Supplementary note: computed effects of sequence changes in a nanobody directed at a RidA family protein

The target is a RidA family protein from Actinomycetes.

Target sequence: MSVTLTNPAGMPTPIPLGLYKHVAVATGTRTVTLAGQVGWNSEGVLVSDTLGGQLVQSFRNVRTGLESVGATFDDLVRVTIYAARWSPDMTEEFDTAIADVRREMGWSPAPLALIGVDILYIPEIRVEVEATAVLP

Starting nanobody sequence, the first parent sequence: QVQLVESGGALVQPGGSLRLSCAASGFDIRDASVRWYRQAPGKEREWVAGMIPAYNYESYEDSVKGRFTISRDDARNTVYLQMNSLKPEDTAVYYCNVFTEDLYWGQGTQVTVSS

Co-folded model of the target and the binder:
């Protein structure tokens, strides 16, 4: 695999440390993109009414999508997380969910954005995850 | 190993002041998101104040704005919560919380505001 993650000199320290790196450079011939993943399980059931629970399930769905084509989180080059009605008081819940993802599935610190939005597809959806990977 | 040690909790009269400290080791607070929480008996833990040192960003829960100030000493790797104009409703165990490479909590320090 040839995804290189770096924090170049002159850019701000990524905060929180270990969540993401600033730059990914990938060498490969196949781009893997996923539809935005939300907290629905394989039966179409929203697994939790919380941002944290939905975030963990969203990453399970990302993992499943990557595995279907022989990719893992180590092949990720970009992650974007949309959070409905985001507020700074949700940061602890977000961080807890990321810690849970790390324990369950591992974590690769691909470049990441967290973006607050008013609403996602329906109001009960609290988070949506976009992910892109590159394979040889 | 990451450790967080809170100190400074005490019994004070209404209108008094305290400064809480959260001494960190095992990571650099400049690389973290740092927060203070509190929990009164029988209540849910609630967020009080937060800081992202790298961005010089601070935020406060509405009921403490103007009374509490979060600050840091990078040389001592320590975060502070200066609490002024204390009220009985500020009585709680105060916790330091950080996210760096994982989520960490201190064990808390008791603040009691009582006549």
């Amino acid at each position: 695999m040839s995804v290189t993650l770096t924090n170049p000199a002159g850019m701000p320290t990524p905060i929180p440390l270990g969540l993401y790196k600033h730059v990914a450079v990938a060498t490969g011939t196949r781009t893997v993109t996923l539809a935005g993943q939300v907290g629905w399980n394989s039966e179409g059931v929203l697994v939790s009414d919380t941002l944290g629970g939905q975030l963990v399930q969203s990453f399970r769905n990302v993992r499943t999508g990557l595995e279907s084509v022989g990719a893992t989180f180590d092949d990720l080059v970009r992650v974007t997380i949309y959070a409905a009605r985001w507020s700074p008081d949700m940061t602890e819940e977000f961080d807890t969910a990321i810690a849970d993802v790390r324990r369950e599935m591992g974590w690769s610190p691909a470049p990441l954005a967290l973006i607050g939005v008013d609403i996602l597809y329906i109001p009960e959806i609290r988070v949506e995850v976009e992910a892109t990977a590159v394979l040889p | 190993q990451v450790q967080l040690v809170e100190s400074g909790g005490a019994l004070v009269q209404p209108g008094g002041s305290l400064r809480l400290s959260c001494a960190a080791s095992g990571f650099d607070i400049r690389d973290a998101s740092v927060r203070w929480y509190r929990q009164a008996p029988g209540k849910e833990r609630e967020w009080v104040a937060g800081m992202i040192p790298a961005y010089n960003y601070e935020s406060y829960e509405d009921s403490v704005k103007g009374r509490f100030t979060i600050s840091r000493d990078d040389a001592r790797n320590t975060v502070y919560l200066q609490m002024n104009s204390l009220k009985p409703e500020d009585t709680a165990v105060y916790y330091c919380n950080v996210f760096t490479e994982d989520l960490y909590w201190g064990q808390g320090t008791q603040v009691t505001v009582s006549s």

Residues are numbered sequentially along each chain shown. All structures here are computed models, and every effect on binding is inferred from those models and how favorable their interfaces look, not measured.

(1) The first mutant carries Y55V, in the second hypervariable loop, and F99K, in the third. Together they are predicted to leave the hold of the binder on the target looser than that of the parent sequence, which is therefore kept. Neither the parent nor the mutant settles into a placement that can be trusted, so no contact can be assigned to Tyr55, Phe99 or their replacements. The contacts give no explanation for the loss, and the two changes cannot be told apart.

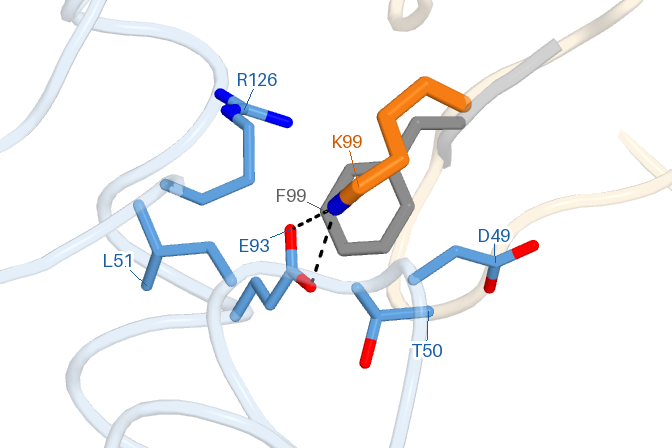
Close-up of F99K, with the old binder laid onto the new pose; the old side chain is gray, the new one orange, and target residues Asp49, Thr50, Leu51, Glu93 and Arg126 are blue. The close-ups each come from a single predicted structure, whose polar contacts are dashed; some don't hold up in repeat predictions, and the text doesn't count them.

(2) The second mutant combines R30W, S33N and R35F, all in the first hypervariable loop. Our model suggests that this trio enhances recognition of the target, and the mutant becomes the parent sequence. The earlier side chains have no reliable contacts to compare. In the new model, Trp30 lies at the edge of target Ile15, Asn33 hydrogen-bonds to target Asp95, and Phe35 packs against target Thr91 and Glu92. A plausible reason is that the polar Asn33 suits the acidic Asp95, although the three changes are not separated.

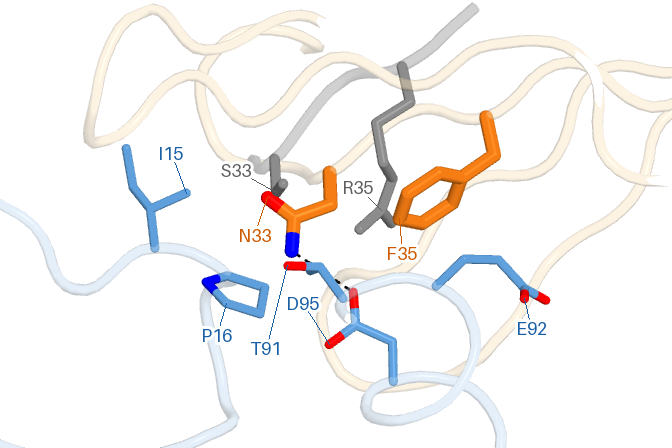
Close-up of R35F and S33N beside target residues Ile15, Pro16, Thr91, Glu92 and Asp95.

(3) Here T100S and L103D, both in the third hypervariable loop, are examined. Binding to the target is predicted to be enhanced by the pair, and the parent sequence is updated. Thr100 sits lightly against target Pro16 and Leu17; Ser100 keeps these light contacts and reaches Gly18 and Arg102. Leu103 packs on target Thr96, whereas Asp103 packs on Ala99. Nearby, binder Phe99 gains Arg102 and Glu101 gains Leu17, while Ile52, Pro53 and Asp102 each lose a contact. Gains and losses nearly balance, so the contacts do not clearly explain the improvement.

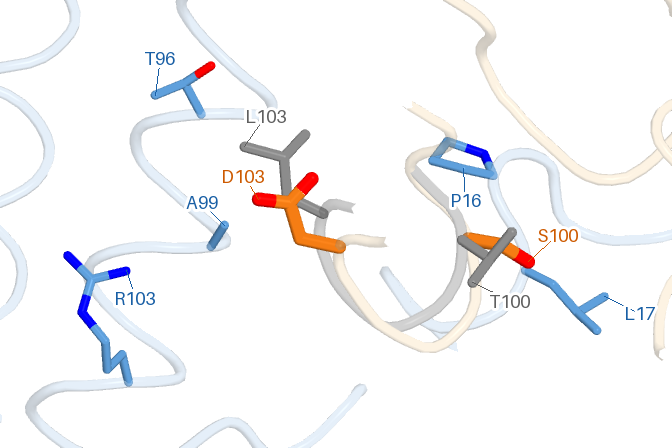
Close-up of T100S and L103D beside target residues Pro16, Leu17, Thr96, Ala99 and Arg103.

(4) With A32P in the first hypervariable loop and F99M in the third, binding is predicted to weaken greatly, and the parent sequence stands. Before the changes, Ala32 lightly meets target Pro16, and Phe99 packs across Pro16, Asp95, Ile98, Ala99 and Arg102. Afterward the model no longer gives a dependable placement, so neither new side chain has a contact to report. Proline restricts the backbone, which may disturb the first loop, but the loss of the aromatic Phe99 is not tested separately.

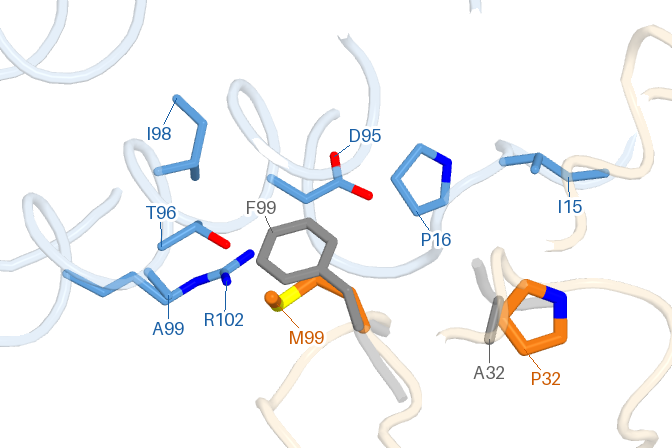
Close-up of F99M and A32P beside target residues Ile15, Pro16, Asp95, Thr96, Ile98, Ala99 and Arg102.

(5) The next mutant holds N33R and F35R, both in the first hypervariable loop. This pair is predicted to leave the hold of the binder on the target much looser than in the parent sequence, which is retained. Asn33 packs on target Pro16 and hydrogen-bonds to Asp95; Phe35 packs on Thr91, Glu92 and Asp95. With two arginines the predicted placement becomes unreliable. Opposite charges alone would seem to favor arginine beside Asp95 and Glu92, so the likelier difficulty is fitting two long side chains where a compact amide and a flat ring sat.

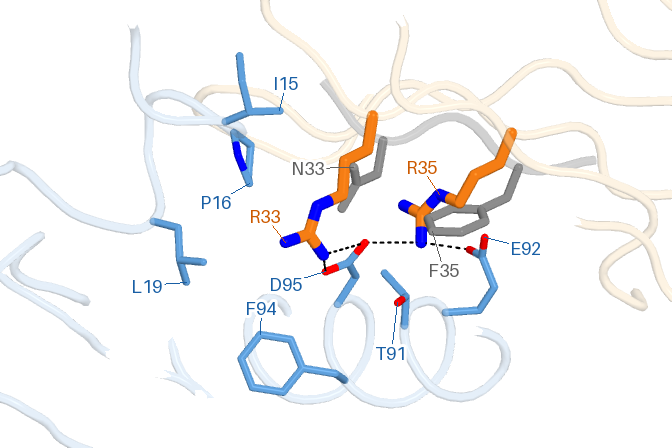
Close-up of N33R and F35R beside target residues Ile15, Pro16, Leu19, Thr91, Glu92, Phe94 and Asp95.

(6) F35L, in the first hypervariable loop, is paired with F99W, in the third. Our model suggests that the pair strongly hinders recognition of the target, so the parent sequence does not change. Phe35 packs on target Thr91, Glu92 and Asp95, and Phe99 covers Pro16, Asp95, Ile98, Ala99 and Arg102. Neither set of contacts can be traced in the mutant, whose placement is uncertain. Leucine is smaller than phenylalanine and has no ring, so it may fill the space at position 35 poorly; the share due to Trp99 remains unknown.

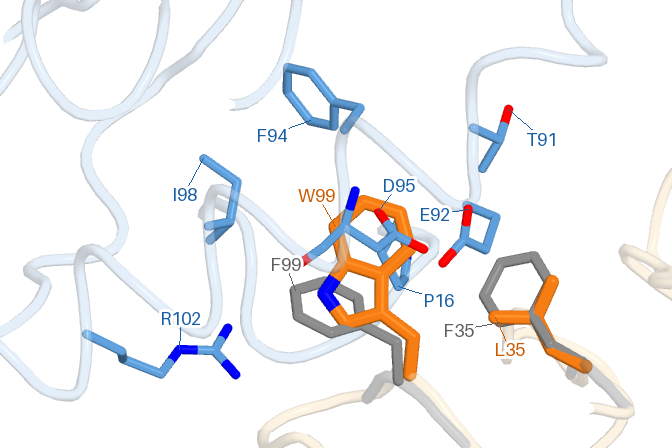
Close-up of F99W and F35L, with the mutant laid onto the earlier design's pose, beside target residues Pro16, Thr91, Glu92, Phe94, Asp95, Ile98 and Arg102.

(7) Here D31L, in the first hypervariable loop, is examined with F99K, in the third. Binding to the target is predicted to be enhanced by the two together, and they enter the parent sequence. Asp31 packs on target Leu17 and shares a backbone-to-backbone hydrogen bond with it. Leu31 keeps both and adds packing on Thr13 and Ile15. Lys99 contacts fewer residues than Phe99, only Asp95 and Thr96, but its positive charge may suit the acidic Asp95. Elsewhere, Ile52 packs on Thr91, Tyr57 on Asp89, and binder Asp103 forms a salt bridge with target Arg103. F99K also appears in the first mutant, without D31L and without a reliable placement, so its effect may depend on its surroundings.

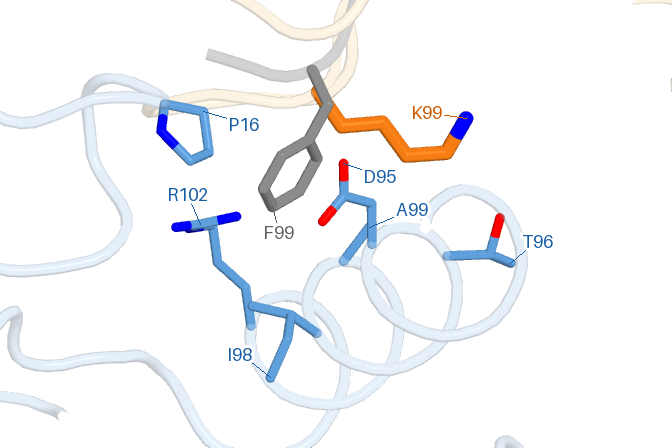
Close-up of F99K beside target residues Pro16, Asp95, Thr96, Ile98, Ala99 and Arg102.

(8) With L31Y in the first hypervariable loop and Y57W in the second, binding is predicted to weaken greatly, and the parent sequence is kept. Leu31 packs on target Thr13, Ile15 and Leu17, with its backbone hydrogen-bonded to that of Leu17. Tyr57 packs on Pro88 and Asp89 and hydrogen-bonds to Asp89. The mutant has no placement firm enough to show what replaces these contacts. Tryptophan is bulkier than tyrosine and lacks its hydroxyl, so it may be a poor substitute at position 57, though L31Y could equally contribute.

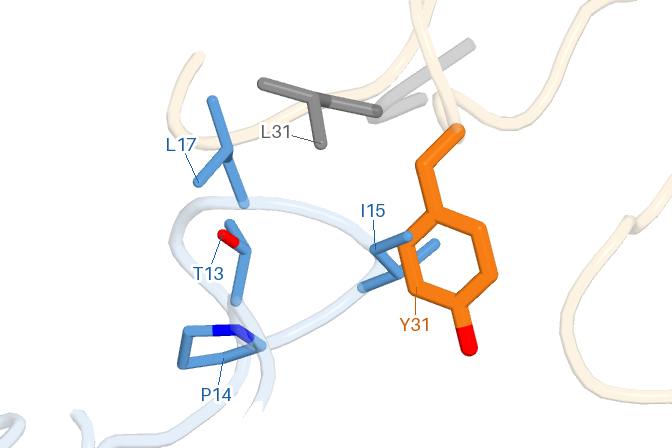
Close-up of L31Y, with the mutant laid onto the earlier design's pose, beside target residues Thr13, Pro14, Ile15 and Leu17.

(9) I29L and A32G both fall in the first hypervariable loop. The pair is predicted to leave the hold of the binder on the target tighter than in the parent sequence, and it is carried forward. Residue 29 has no lasting contact with the target as either isoleucine or leucine. Ala32 lightly meets target Pro16; Gly32 lightly meets Ile15 as well. In the third loop, the Ser100 side chain now hydrogen-bonds to the backbone of Leu17, and Glu101 pairs backbone to backbone with the same residue. Leu31 gives up Thr13. The smaller Gly32 may ease a closer fit, but the two changes are not separated.

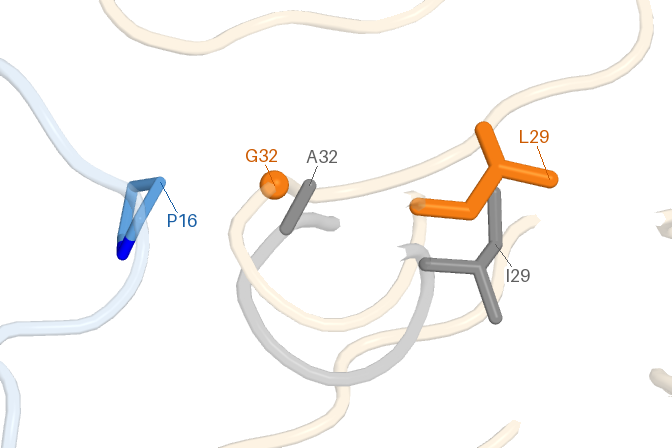
Close-up of A32G and I29L beside target residue Pro16.

(10) This mutant joins F35L in the first hypervariable loop, Y57W in the second and D103F in the third. Our model suggests that the three strongly hinder recognition of the target, and the parent sequence remains in place. Phe35 packs on target Glu92 and Asp95; Tyr57 packs on Pro88 and Asp89 and hydrogen-bonds to Asp89; Asp103 packs on Ala99. All of this is lost from view in a model without a credible placement. Phe103 is much larger than aspartate and may crowd this spot, but no single change can be blamed.

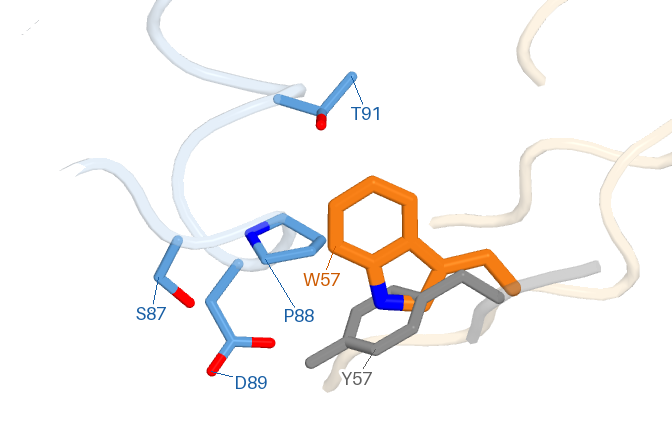
Close-up of Y57W, with the mutant laid onto the earlier design's pose, beside target residues Ser87, Pro88, Asp89 and Thr91.

(11) Here P53F and S59H, both in the second hypervariable loop, are examined. Binding to the target is predicted to be essentially unaffected by them, and the parent sequence is retained. Pro53 only brushes target Ile15, and the much larger Phe53 does no more. Ser59 packs on Asp89; His59 does too, and its side chain adds a hydrogen bond to the Asp89 backbone. The largely preserved contacts fit the unchanged result, and the added hydrogen bond brings no visible gain.

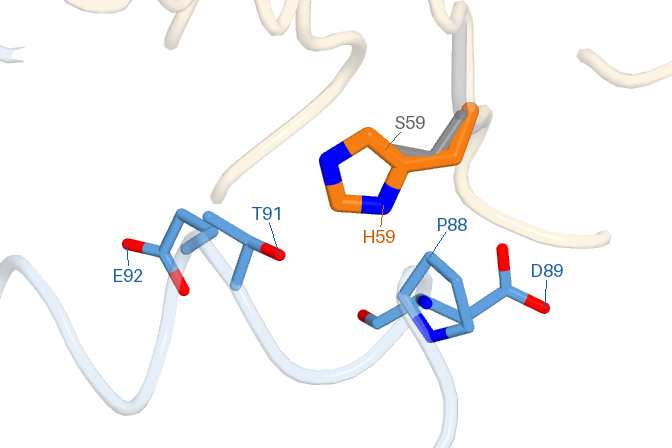
Close-up of S59H beside target residues Pro88, Asp89, Thr91 and Glu92.

(12) With W30Y and N33T in the first hypervariable loop and K99F in the third, binding is predicted to weaken greatly, so the parent sequence is unchanged. Trp30 packs on target Ile15, while Tyr30 touches it only lightly. Thr33 keeps the hydrogen bond to Asp95 but loses the packing on Pro16. Phe99 trades Asp95 and Thr96 for a broader set: Pro16, Asp95, Ile98, Ala99 and Arg102. Tyr55 gains Ile15, and Tyr57 loses its packing on Asp89. Broader contact at position 99 does not rescue the mutant; losing the positive charge near Asp95 may matter, among three changes made at once.

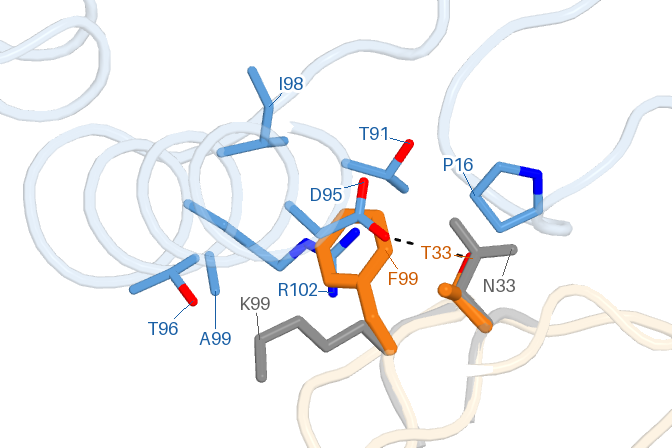
Close-up of K99F and N33T beside target residues Pro16, Thr91, Asp95, Thr96, Ile98, Ala99 and Arg102.

(13) F27L, in the first hypervariable loop, is joined to S100G, in the third. The pair is predicted to leave the hold of the binder on the target looser than in the parent sequence, which is kept. Phe27 lightly touches target Leu17, and Leu27 has no lasting contact. Ser100 makes two hydrogen bonds: its side chain to the Leu17 backbone, and its own backbone to Arg102. Gly100 keeps only the second. Glycine has no side chain with which to make the first, a likely part of the loss, although F27L may add to it.

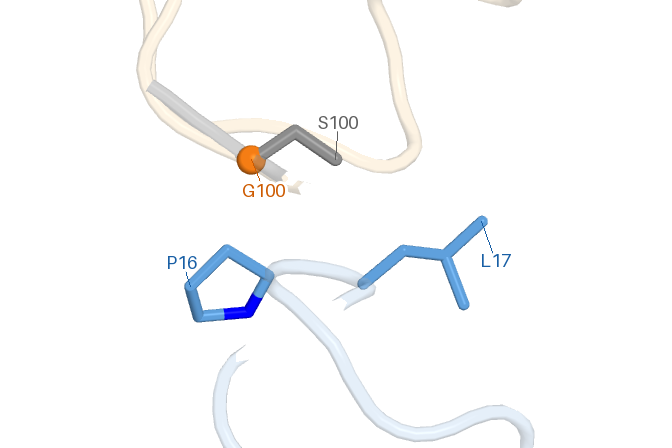
Close-up of S100G beside target residues Pro16 and Leu17.

(14) The next mutant contains W30Y, in the first hypervariable loop, and Y57G, in the second. Our model suggests that they strongly hinder recognition of the target, and the parent sequence stays as it is. Trp30 packs on target Ile15, but Tyr30 makes only light contact. Tyr57 packs on Pro88 and Asp89 and hydrogen-bonds to Asp89; Gly57 has no lasting contact. Pro53 gains packing on Ile15, which does not compensate. Glycine cannot supply the ring or the polar group of tyrosine, a probable contributor to the loss alongside W30Y.

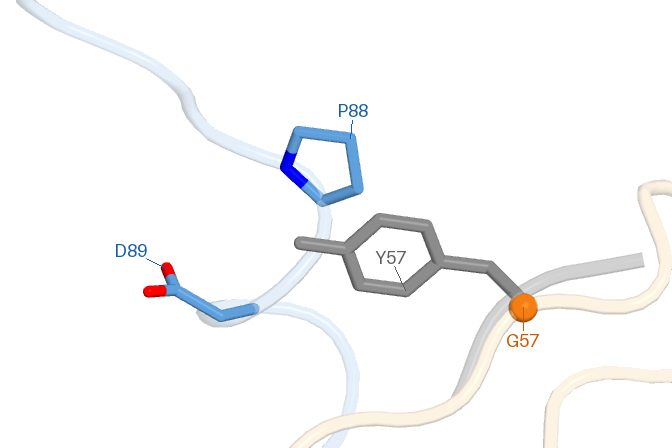
Close-up of Y57G beside target residues Pro88 and Asp89.

(15) Here F27D, in the first hypervariable loop, is examined with A54G, in the second. Binding to the target is predicted to be greatly diminished by the two, and the parent sequence is again retained. Phe27 lightly touches target Leu17 and Ala54 packs on Ile15; neither replacement keeps a lasting contact. Asn33 loses Pro16, Tyr57 loses its packing on Asp89, and Ser100 exchanges its hydrogen bond to the Leu17 backbone for packing on Leu17. Phe35 gains Thr91 and Pro53 gains Ile15. Putting a charge in place of the greasy Phe27 may be costly, but A54G is not tested alone.

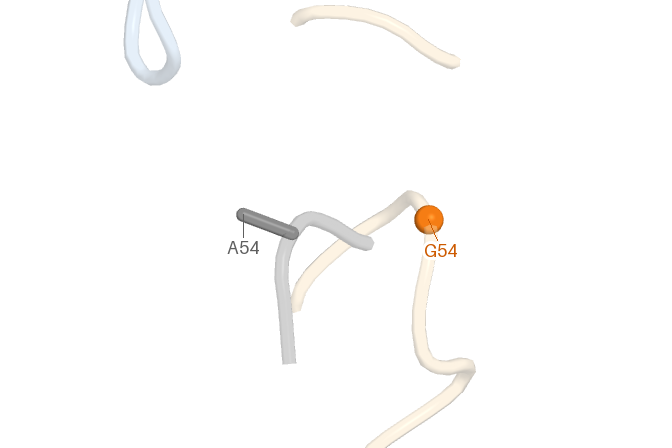
Close-up of A54G, with the old binder laid onto the new pose; no target residue is close enough to be drawn.

The parent sequence left standing, first reached with I29L and A32G, is the best design overall, and its predicted binding is far better than that of the starting nanobody.

Final nanobody sequence: QVQLVESGGALVQPGGSLRLSCAASGFDLWLGNVFWYRQAPGKEREWVAGMIPAYNYESYEDSVKGRFTISRDDARNTVYLQMNSLKPEDTAVYYCNVKSEDDYWGQGTQVTVSS

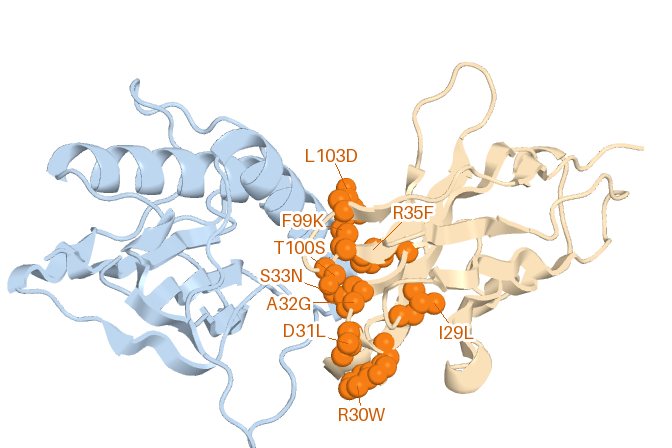
The whole final complex, with the target pale blue, the binder pale orange, and the side chains that differ from the start shown as orange spheres.

In the final model, this target presents a greasy loop at Ile15, Pro16 and Leu17 beside a helical face rich in acidic residues, notably Asp89, Glu92 and Asp95. Against the loop, the predictions favor Trp30 and Leu31, with a small residue at 54. In the third hypervariable loop, they favor Ser100, whose side chain reaches the Leu17 backbone, next to Glu101, which pairs with it through the backbone.

Against the helices, the predictions favor a compact polar Asn33 for Asp95, an aromatic Phe35 near Glu92 and Asp95, and Tyr57, which both packs on and hydrogen-bonds to Asp89. The framework residues Tyr37 and Trp47 add contacts to Glu92. Lys99 suits the acidic Asp95 in the later designs, and Asp103 is preferred to leucine or phenylalanine in the combinations tried.

The predictions advise against arginines at 33 and 35, leucine at 35, tryptophan or glycine at 57, and glycine at 100. Tyrosine in place of Trp30 also appears only in weakened mutants. Each of these changes is tested with companions, so each lesson is a tendency rather than an isolated effect. Positions 53 and 59 appear tolerant. Broader contact alone is a poor guide: Phe99 touches more of the target than Lys99, yet the mutant that restores it is predicted to bind far less well.